# Mutating a nanobody against YtxJ

The target is the bacillithiol system redox-active protein YtxJ, from Bacteroidota.

Target sequence: MNWRSLNSEGDLNDIIEDSHQHPQAILKHSTRCGISAMVKKRLELQWEAKNPKISIYILDLLANRELSNTIAQKFDIQHESPQLILLQNGVSTYHASHIGISSSAVAKHIQS

Starting nanobody, numbered sequentially along the chain: QVQLVESGGGLVQAGGSLRLSCAASRSSSRILVMGWYRQAPGKQRELVADIDINGDTVYADSVKGRFTIARDNAKNTAYLQMNSLKPEDTAVYYCNAVVYYRRLIQLWGQGTQVTVSS

Here is the predicted structure of the unmutated complex.
């Protein structure tokens, strides 16, 4: 699995636009947090099998605090770390935080 | 205080089986994830398998189909059944848990040697 980075508002705008063609996921991730590292690894091992048609992006929270705040404000989702946000048709349809993040849970929300 | 008590491990011939156990010593905390990491000499520690409170499991690609993780919530214990062992499975295996005790914390066991001879 290869992570794509979300580093700019331009990247975010592209992801939102692409969500009209197929689902997009954003993982807010802290490189200094052991639970965030575990969640990231769990996604790495299962994502391609569970969610092959969902593009997933990683946002490094230490490097992108302002962009993280923009995402929280834009989608009205209180910031958490780690946090996964699922976008479909330009809006957030699902989010989860901490140990609640799983590839299987994301898969279930594509069909709701 | 929550402590992880590990058992199992040892020396086995290639193709053999071992079963690791990891028990949390106190039950007042909610055990959200339990699992194993392993570290071979000269390599970084890697996830082998884990299981969350809902029974959702994750396996490293190198062990899929050979290892099975399960948990007994009544005993706060996880088990790793390791079948069809290969020499490349030789490592120190560390139990890991994520628990809620006033906050989320990650706990590690002391490690258990598994040696697979060819």
């Amino acid at each position: 699995m290869n992570w794509r980075s979300l580093n700019s508002e331009g990247d975010l705008n592209d992801i939102i636009e692409d969500s009209h063609q197929h689902p997009q996921a954003i993982l807010k991730h802290s490189t200094r947090c052991g639970i965030s590292a575990m969640v990231k690894k769990r996604l790495e091992l299962q994502w391609e099998a569970k969610n092959p048609k969902i593009s997933i992006y990683i946002l490094d929270l230490l490097a992108n605090r302002e962009l993280s705040n923009t995402i929280a404000q834009k989608f009205d989702i209180q910031h958490e770390s780690p946090q996964l946000i699922l976008l479909q048709n330009g809006v957030s349809t699902y989010h989860a935080s901490h140990i609640g993040i799983s590839s299987s849970a994301v898969a279930k929300h594509i069909q709701s | 205080q929550v402590q992880l008590v590990e058992s199992g491990g040892g020396l086995v011939q290639a193709g053999g089986s071992l079963r690791l156990s990891c028990a949390a010593s106190r039950s007042s905390s909610r055990i959200l994830v339990m699992g194993w990491y392993r570290q071979a000499p000269g390599k970084q520690r890697e996830l082998v398998a884990d299981i969350d409170i809902n029974g959702d499991t994750v396996y490293a690609d190198s062990v899929k189909g050979r290892f099975t993780i399960a948990r007994d919530n009544a005993k706060n214990t996880a088990y790793l059944q390791m079948n069809s062992l290969k020499p490349e499975d030789t490592a120190v295996y560390y139990c890991n848990a994520v628990v809620y005790y006033r906050r989320l914390i990650q706990l590690w066991g002391q490690g258990t040697q598994v040696t697979v001879s060819s």

All structures and binding outcomes described here come from computation, and none has been measured.

## Round 1: N54D

In what direction, if any, would the nanobody mutation N54D move binding to the target?

In neither direction: predicted binding stays about where it is. N54 lies in CDR2 and has no consistent contact with the target, and the same holds for aspartate. The swap adds a negative charge with little change in shape, and that charge apparently finds no partner. The starting design remains the parent.

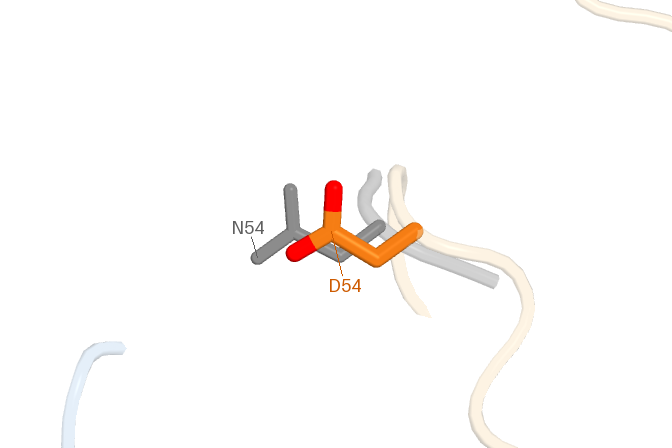
Close-up of N54D, with no target residue near enough to be drawn; close-ups show the old side chain in gray, the new one in orange and target residues in blue. These views use one predicted model apiece and draw its polar contacts as dashes; a bond that most other predictions lack is treated as absent in the text.

## Round 2: R30S

Would R30S, in CDR1, be a step backward for this binder?

No, the prediction is more like standing still. Trading arginine for serine removes a long, positively charged side chain, but neither residue keeps hold of the target, so there seems to be little to lose. The parent keeps R30.

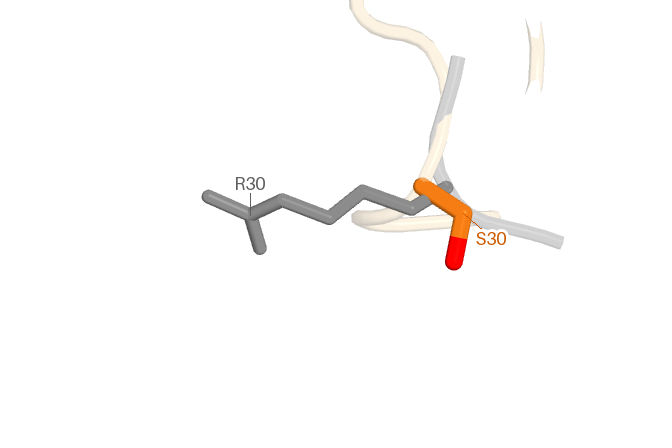
Close-up of R30S, with no target residue within drawing range.

## Round 3: D50Y

What is the net effect on binding when the parent is altered to give the D50Y variant?

A large predicted loss. In the parent, D50 of CDR2 forms a salt bridge with R42, which sits on a helix of the target. With tyrosine there, the nanobody cannot be placed on the target with any confidence, so no new contacts can be described. Tyrosine both removes the negative charge and adds a bulky ring, and this round alone cannot separate those effects. D50 stays.

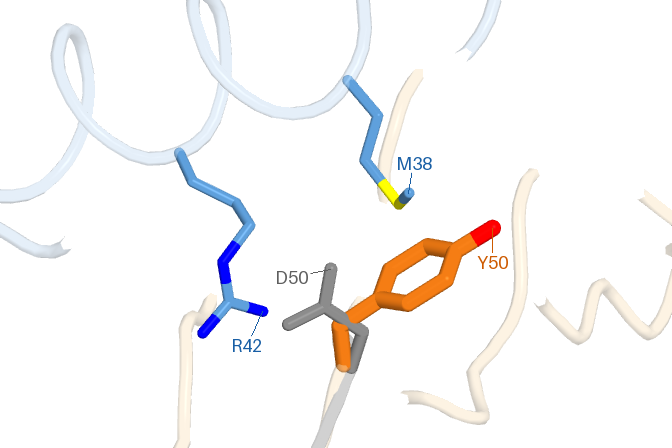
Close-up of D50Y, with the variant laid onto the parent's pose beside target residues M38 and R42.

## Round 4: T57P

Which way, if at all, would T57P in CDR2 shift binding?

It stays roughly put in the prediction. T57 only grazes the target's Q46, while P57 makes a hydrogen bond to that residue through its backbone. Proline has no backbone NH to donate, so the bond presumably uses its carbonyl. The added contact brings no clear benefit, and the mutation is not taken up in this round.

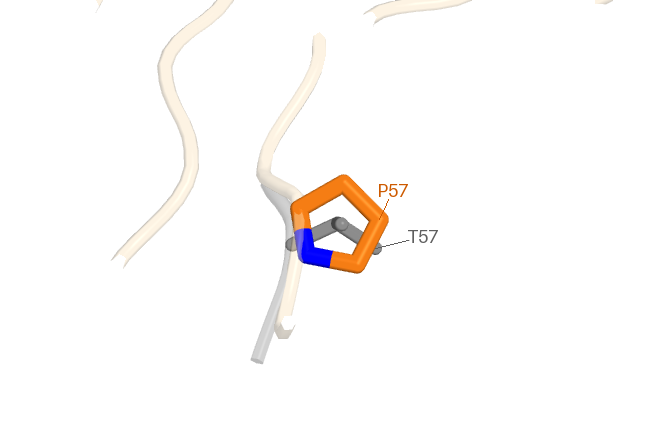
Close-up of T57P, with no target residue close enough to appear.

## Round 5: Y59S

Would Y59S set this binder back?

No, it is expected to bind about as well as the parent. Y59, in CDR2, brushes the target's L45, and the much smaller serine does the same. Since the light contact survives without the aromatic ring, the ring probably contributes little to the interface. The parent is unchanged.

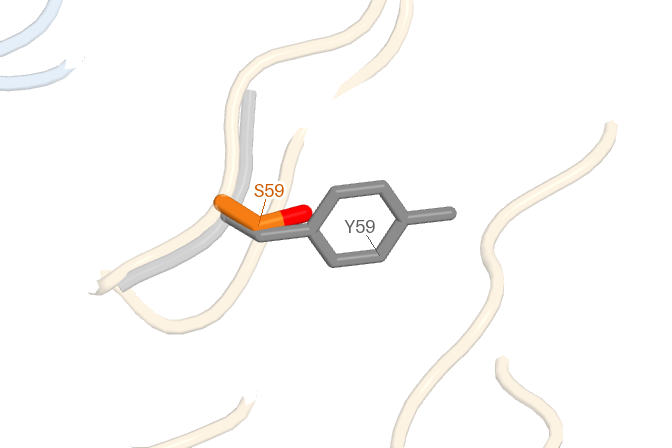
Close-up of Y59S, with no target residue near enough to be shown.

## Round 6: D56S

What is the net effect of giving the parent D56S?

Essentially none on computed binding. D56 of CDR2 has only a glancing contact with the target's R42, and serine loses even that. An aspartate near an arginine can look important, but in this parent the two seem too loosely engaged for the charge to matter much. D56 is retained.

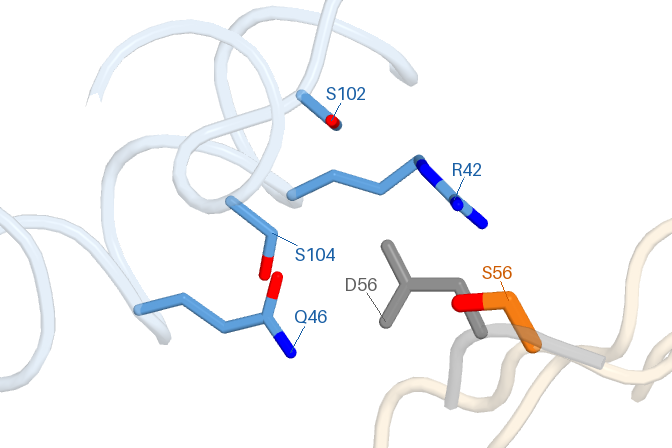
Close-up of D56S with the target's R42, Q46, S102 and S104.

## Round 7: D52F

In what direction, if any, would D52F move binding?

Predicted binding holds about level. Like D50, the CDR2 residue D52 forms a salt bridge with the target's R42. Phenylalanine gives up that bridge and instead rests against R42 and against I99, in a target loop. The new nonpolar contact plausibly makes up for the lost charge pair. The starting design is still the parent, but the round shows that this salt bridge can be replaced.

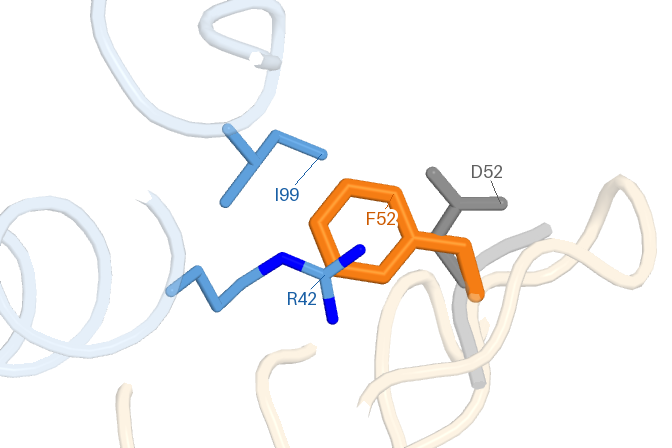
Close-up of D52F with target residues R42 and I99.

## Round 8: D52K

Would D52K be a step backward for this binder?

No, it is a predicted step forward. The salt bridge to the target's R42 disappears, and lysine brings a positive charge close to that arginine, which would ordinarily be unfavorable. However, K52 also lies against R42 and forms hydrogen bonds to the backbone of the target's I99 and I101.

Lysine's long hydrocarbon stem can provide packing while its amino tip donates to backbone carbonyls. Those bonds, which neither aspartate nor phenylalanine makes here, probably outweigh the repulsion. The D52K variant becomes the parent.

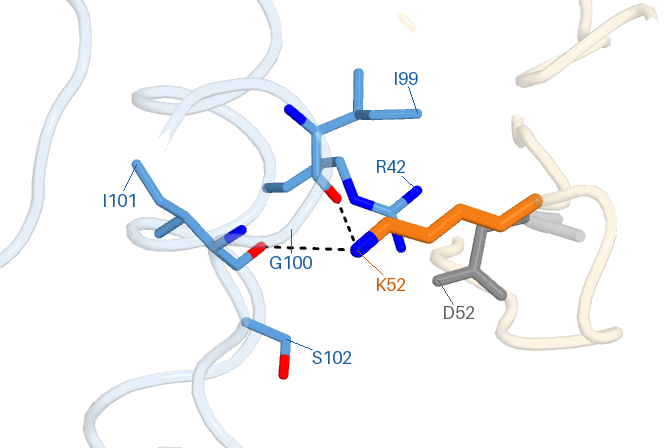
Close-up of D52K with target residues R42, I99, G100, I101 and S102.

## Round 9: L104Y

What is the net effect on binding when the new parent is altered to give the L104Y variant?

A net gain in modelled binding. In this parent, L104 of CDR3 leans on the target's H98. Tyrosine keeps that contact and also reaches the target's I35 and I99, spanning helix and loop. Meanwhile the nanobody's Q106 exchanges simple packing against the target's G34 for a hydrogen bond to its backbone.

A broad aromatic ring seems well suited to covering this largely nonpolar patch, though the adjustment at Q106 may also contribute. L104Y joins D52K in the parent.

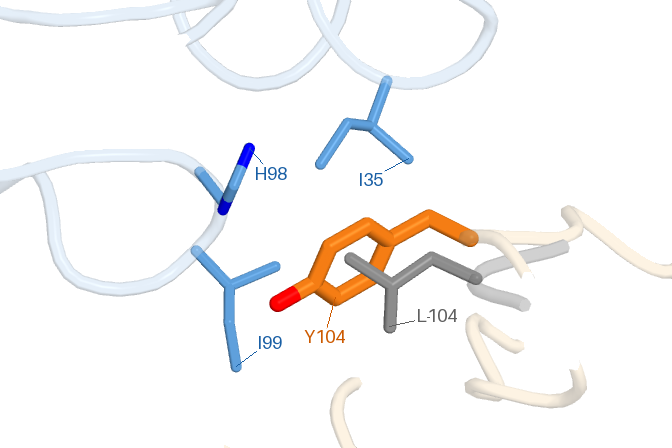
Close-up of L104Y with target residues I35, H98 and I99.

## Round 10: D50Q

Which way, if either, would D50Q move binding to the target?

Sharply downward, by prediction. The parent's D50 both nestles against the target's R42 and forms a salt bridge with it, whereas the glutamine variant yields no reliable bound arrangement. Glutamine can hydrogen-bond and is less bulky than tyrosine, yet it is neutral and longer than aspartate. Polarity alone appears insufficient, and the parent keeps D50.

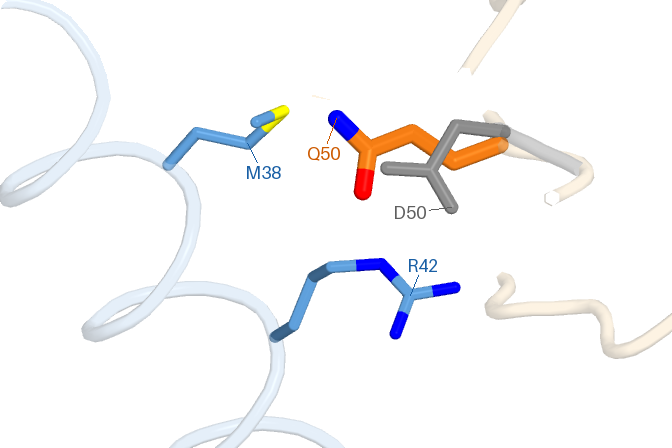
Close-up of D50Q, with the variant overlaid on the parent's pose next to target residues M38 and R42.

## Round 11: D50S

Would D50S be a step backward?

Yes, predicted binding worsens greatly. Serine cannot reproduce the salt bridge between D50 and the target's R42, and the variant's position on the target is again uncertain. Because serine is small, crowding is unlikely to explain this loss, which points toward a need for aspartate's charged group. The mutation is dropped.

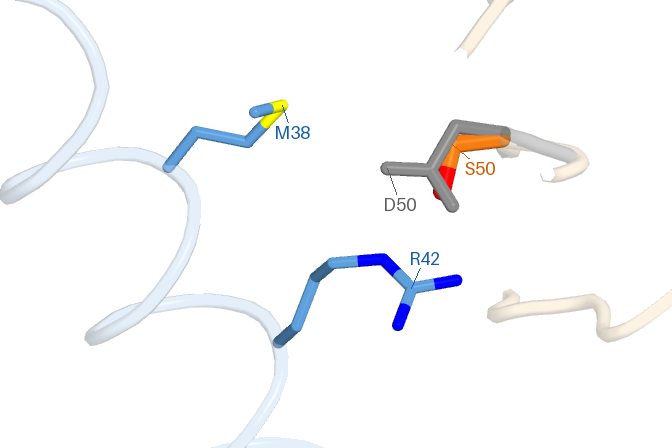
Close-up of D50S, with the variant superimposed on the parent's pose alongside target residues M38 and R42.

## Round 12: Y59R

What does Y59R do to binding, on balance?

It has no appreciable predicted effect. Arginine skims the target's L45 just as tyrosine does. Taken with the serine in round 5, this means that aromatic, small and positively charged side chains all fare similarly, suggesting that position 59 lies at a tolerant edge of the interface. The parent keeps Y59.

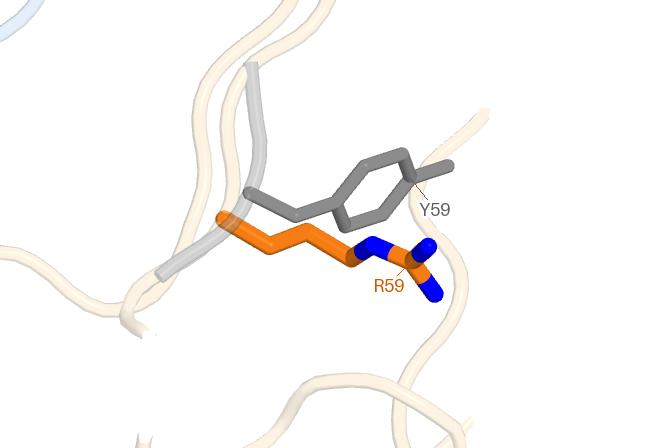
Close-up of Y59R, with no target residue close enough to be drawn.

## Round 13: D50E

In what direction, if any, would D50E move binding?

Far downward in the model. Glutamate preserves the negative charge that D50 offers the target's R42 and adds only a methylene group, yet no dependable complex emerges. Charge alone is therefore not enough. With tyrosine, glutamine, serine and glutamate all faring much worse, the likeliest reading is that the site needs a carboxylate at just the reach of aspartate. D50 remains.

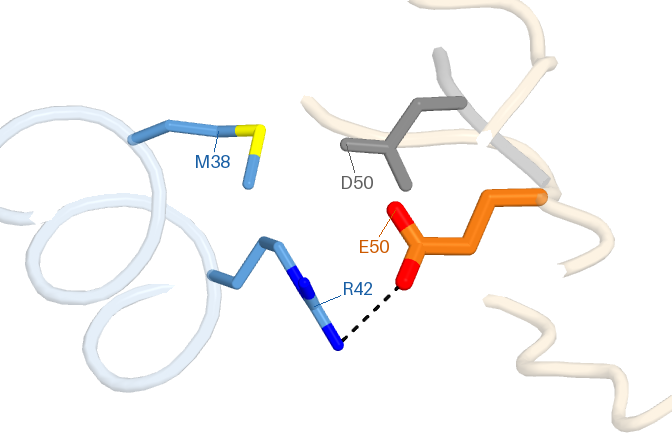
Close-up of D50E with target residues M38 and R42.

## Round 14: T57P

Would T57P be a step backward now that the parent carries K52 and Y104?

No, this time the prediction is a step forward. In this parent, T57 makes a hydrogen bond through its backbone to the target's Q46. P57 loses that bond and only lightly touches the target's R42 and Q46. Elsewhere on the nanobody, K52 gains packing against the target's I99, the backbone of D56 gains a hydrogen bond to R42, and L32 loses its contact with I99.

Proline's own contacts do not explain the improvement. Its ring restricts the backbone and may settle CDR2 into a shape that helps its neighbors. Since the same mutation made little difference in round 4, its value appears to depend on the surrounding sequence. T57P is carried into the parent.

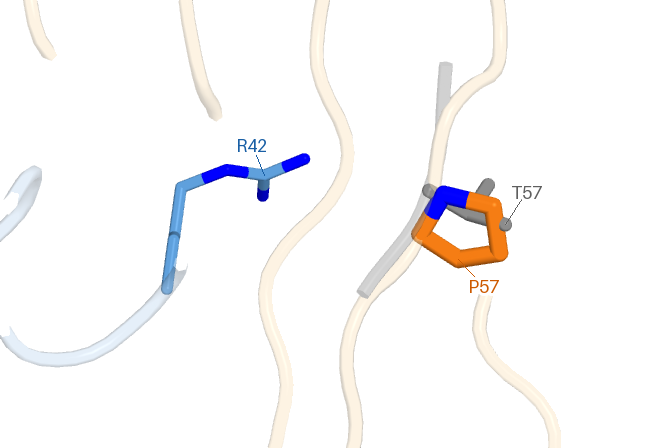
Close-up of T57P with target residue R42.

## Round 15: Y104V

What is the net effect on binding when the parent is altered to give the Y104V variant?

A net loss in predicted binding. Y104 covers the target's I35, H98 and I99, while valine reaches only I35. The nanobody's Q106 picks up packing against the target's G34, evidently too little to compensate. Valine is nonpolar but short, and tyrosine's advantage over both it and leucine suggests that this position rewards enough surface to span helix and loop. Y104 stays.

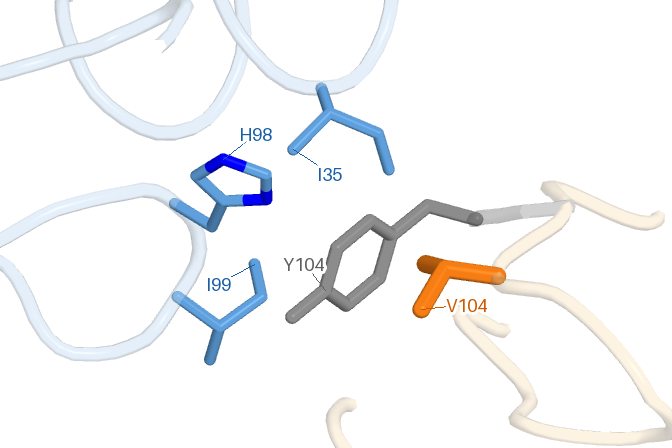
Close-up of Y104V with target residues I35, H98 and I99.

## Round 16: Q106L

Which way, if any, would Q106L in CDR3 move binding?

Downward, according to the prediction. Q106 forms a hydrogen bond to the backbone of the target's G34. Leucine sits against the target's G34 and I35 instead, but its side chain cannot hydrogen-bond. Glycine leaves its backbone accessible, and a polar partner there seems to be worth more than added nonpolar contact. The parent keeps Q106.

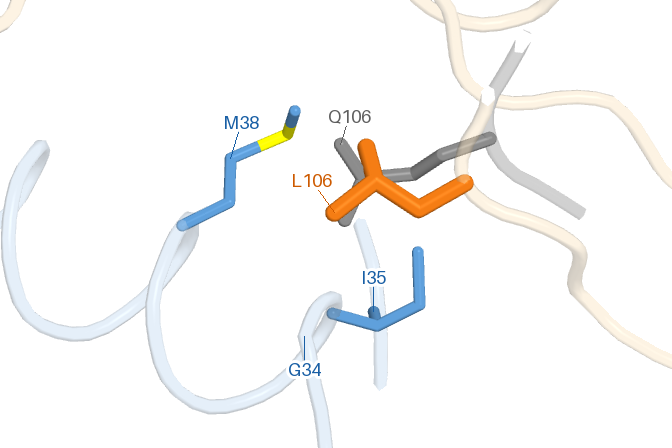
Close-up of Q106L with target residues G34, I35 and M38.

## The resulting design

The best design overall carries D52K, T57P and L104Y. It is predicted to bind far better than the starting nanobody, and its interface is modelled with confidence.

Final sequence: QVQLVESGGGLVQAGGSLRLSCAASRSSSRILVMGWYRQAPGKQRELVADIKINGDPVYADSVKGRFTIARDNAKNTAYLQMNSLKPEDTAVYYCNAVVYYRRYIQLWGQGTQVTVSS

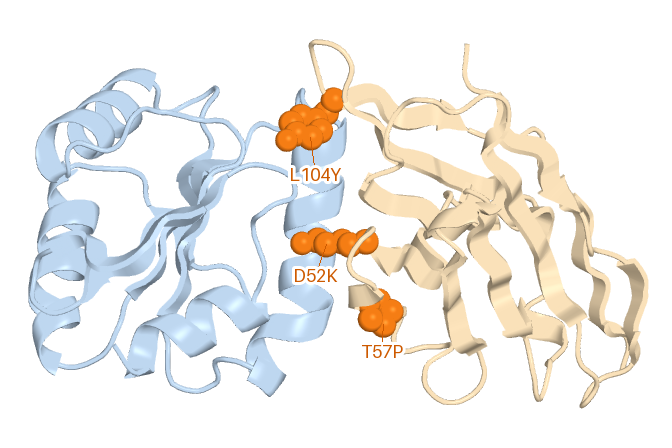
The whole final complex, with the target in pale blue, the nanobody in pale orange and the side chains that differ from the start as orange spheres.

## What does YtxJ want from a binder?

Above all, the predictions favor aspartate at nanobody position 50, paired with the target's R42. The nanobody's D56 also forms a salt bridge with R42 in the final design, although removing it made little difference in the starting one. At position 52 they favor lysine, which can lie along R42 and bond to the backbone of the target's I99 and I101. With K52 and Y104 present, proline is preferred at position 57, probably for its effect on loop shape.

In CDR3, the predictions favor a broad ring such as tyrosine at position 104, covering the target's I35, H98 and I99, and a hydrogen-bonding side chain such as glutamine at 106, facing the backbone of G34. The nanobody's valines supply further packing, though none was varied: V33 against the target's M38 and I99, V58 against R42, L45 and Q46, and V98 against I35 and M38.

The predictions argue against replacing D50, even with glutamate, shrinking Y104, or trading the polar tip of Q106 for a nonpolar one. Nanobody positions 30, 54 and 59 tolerate the substitutions tried but show no predicted gain from them.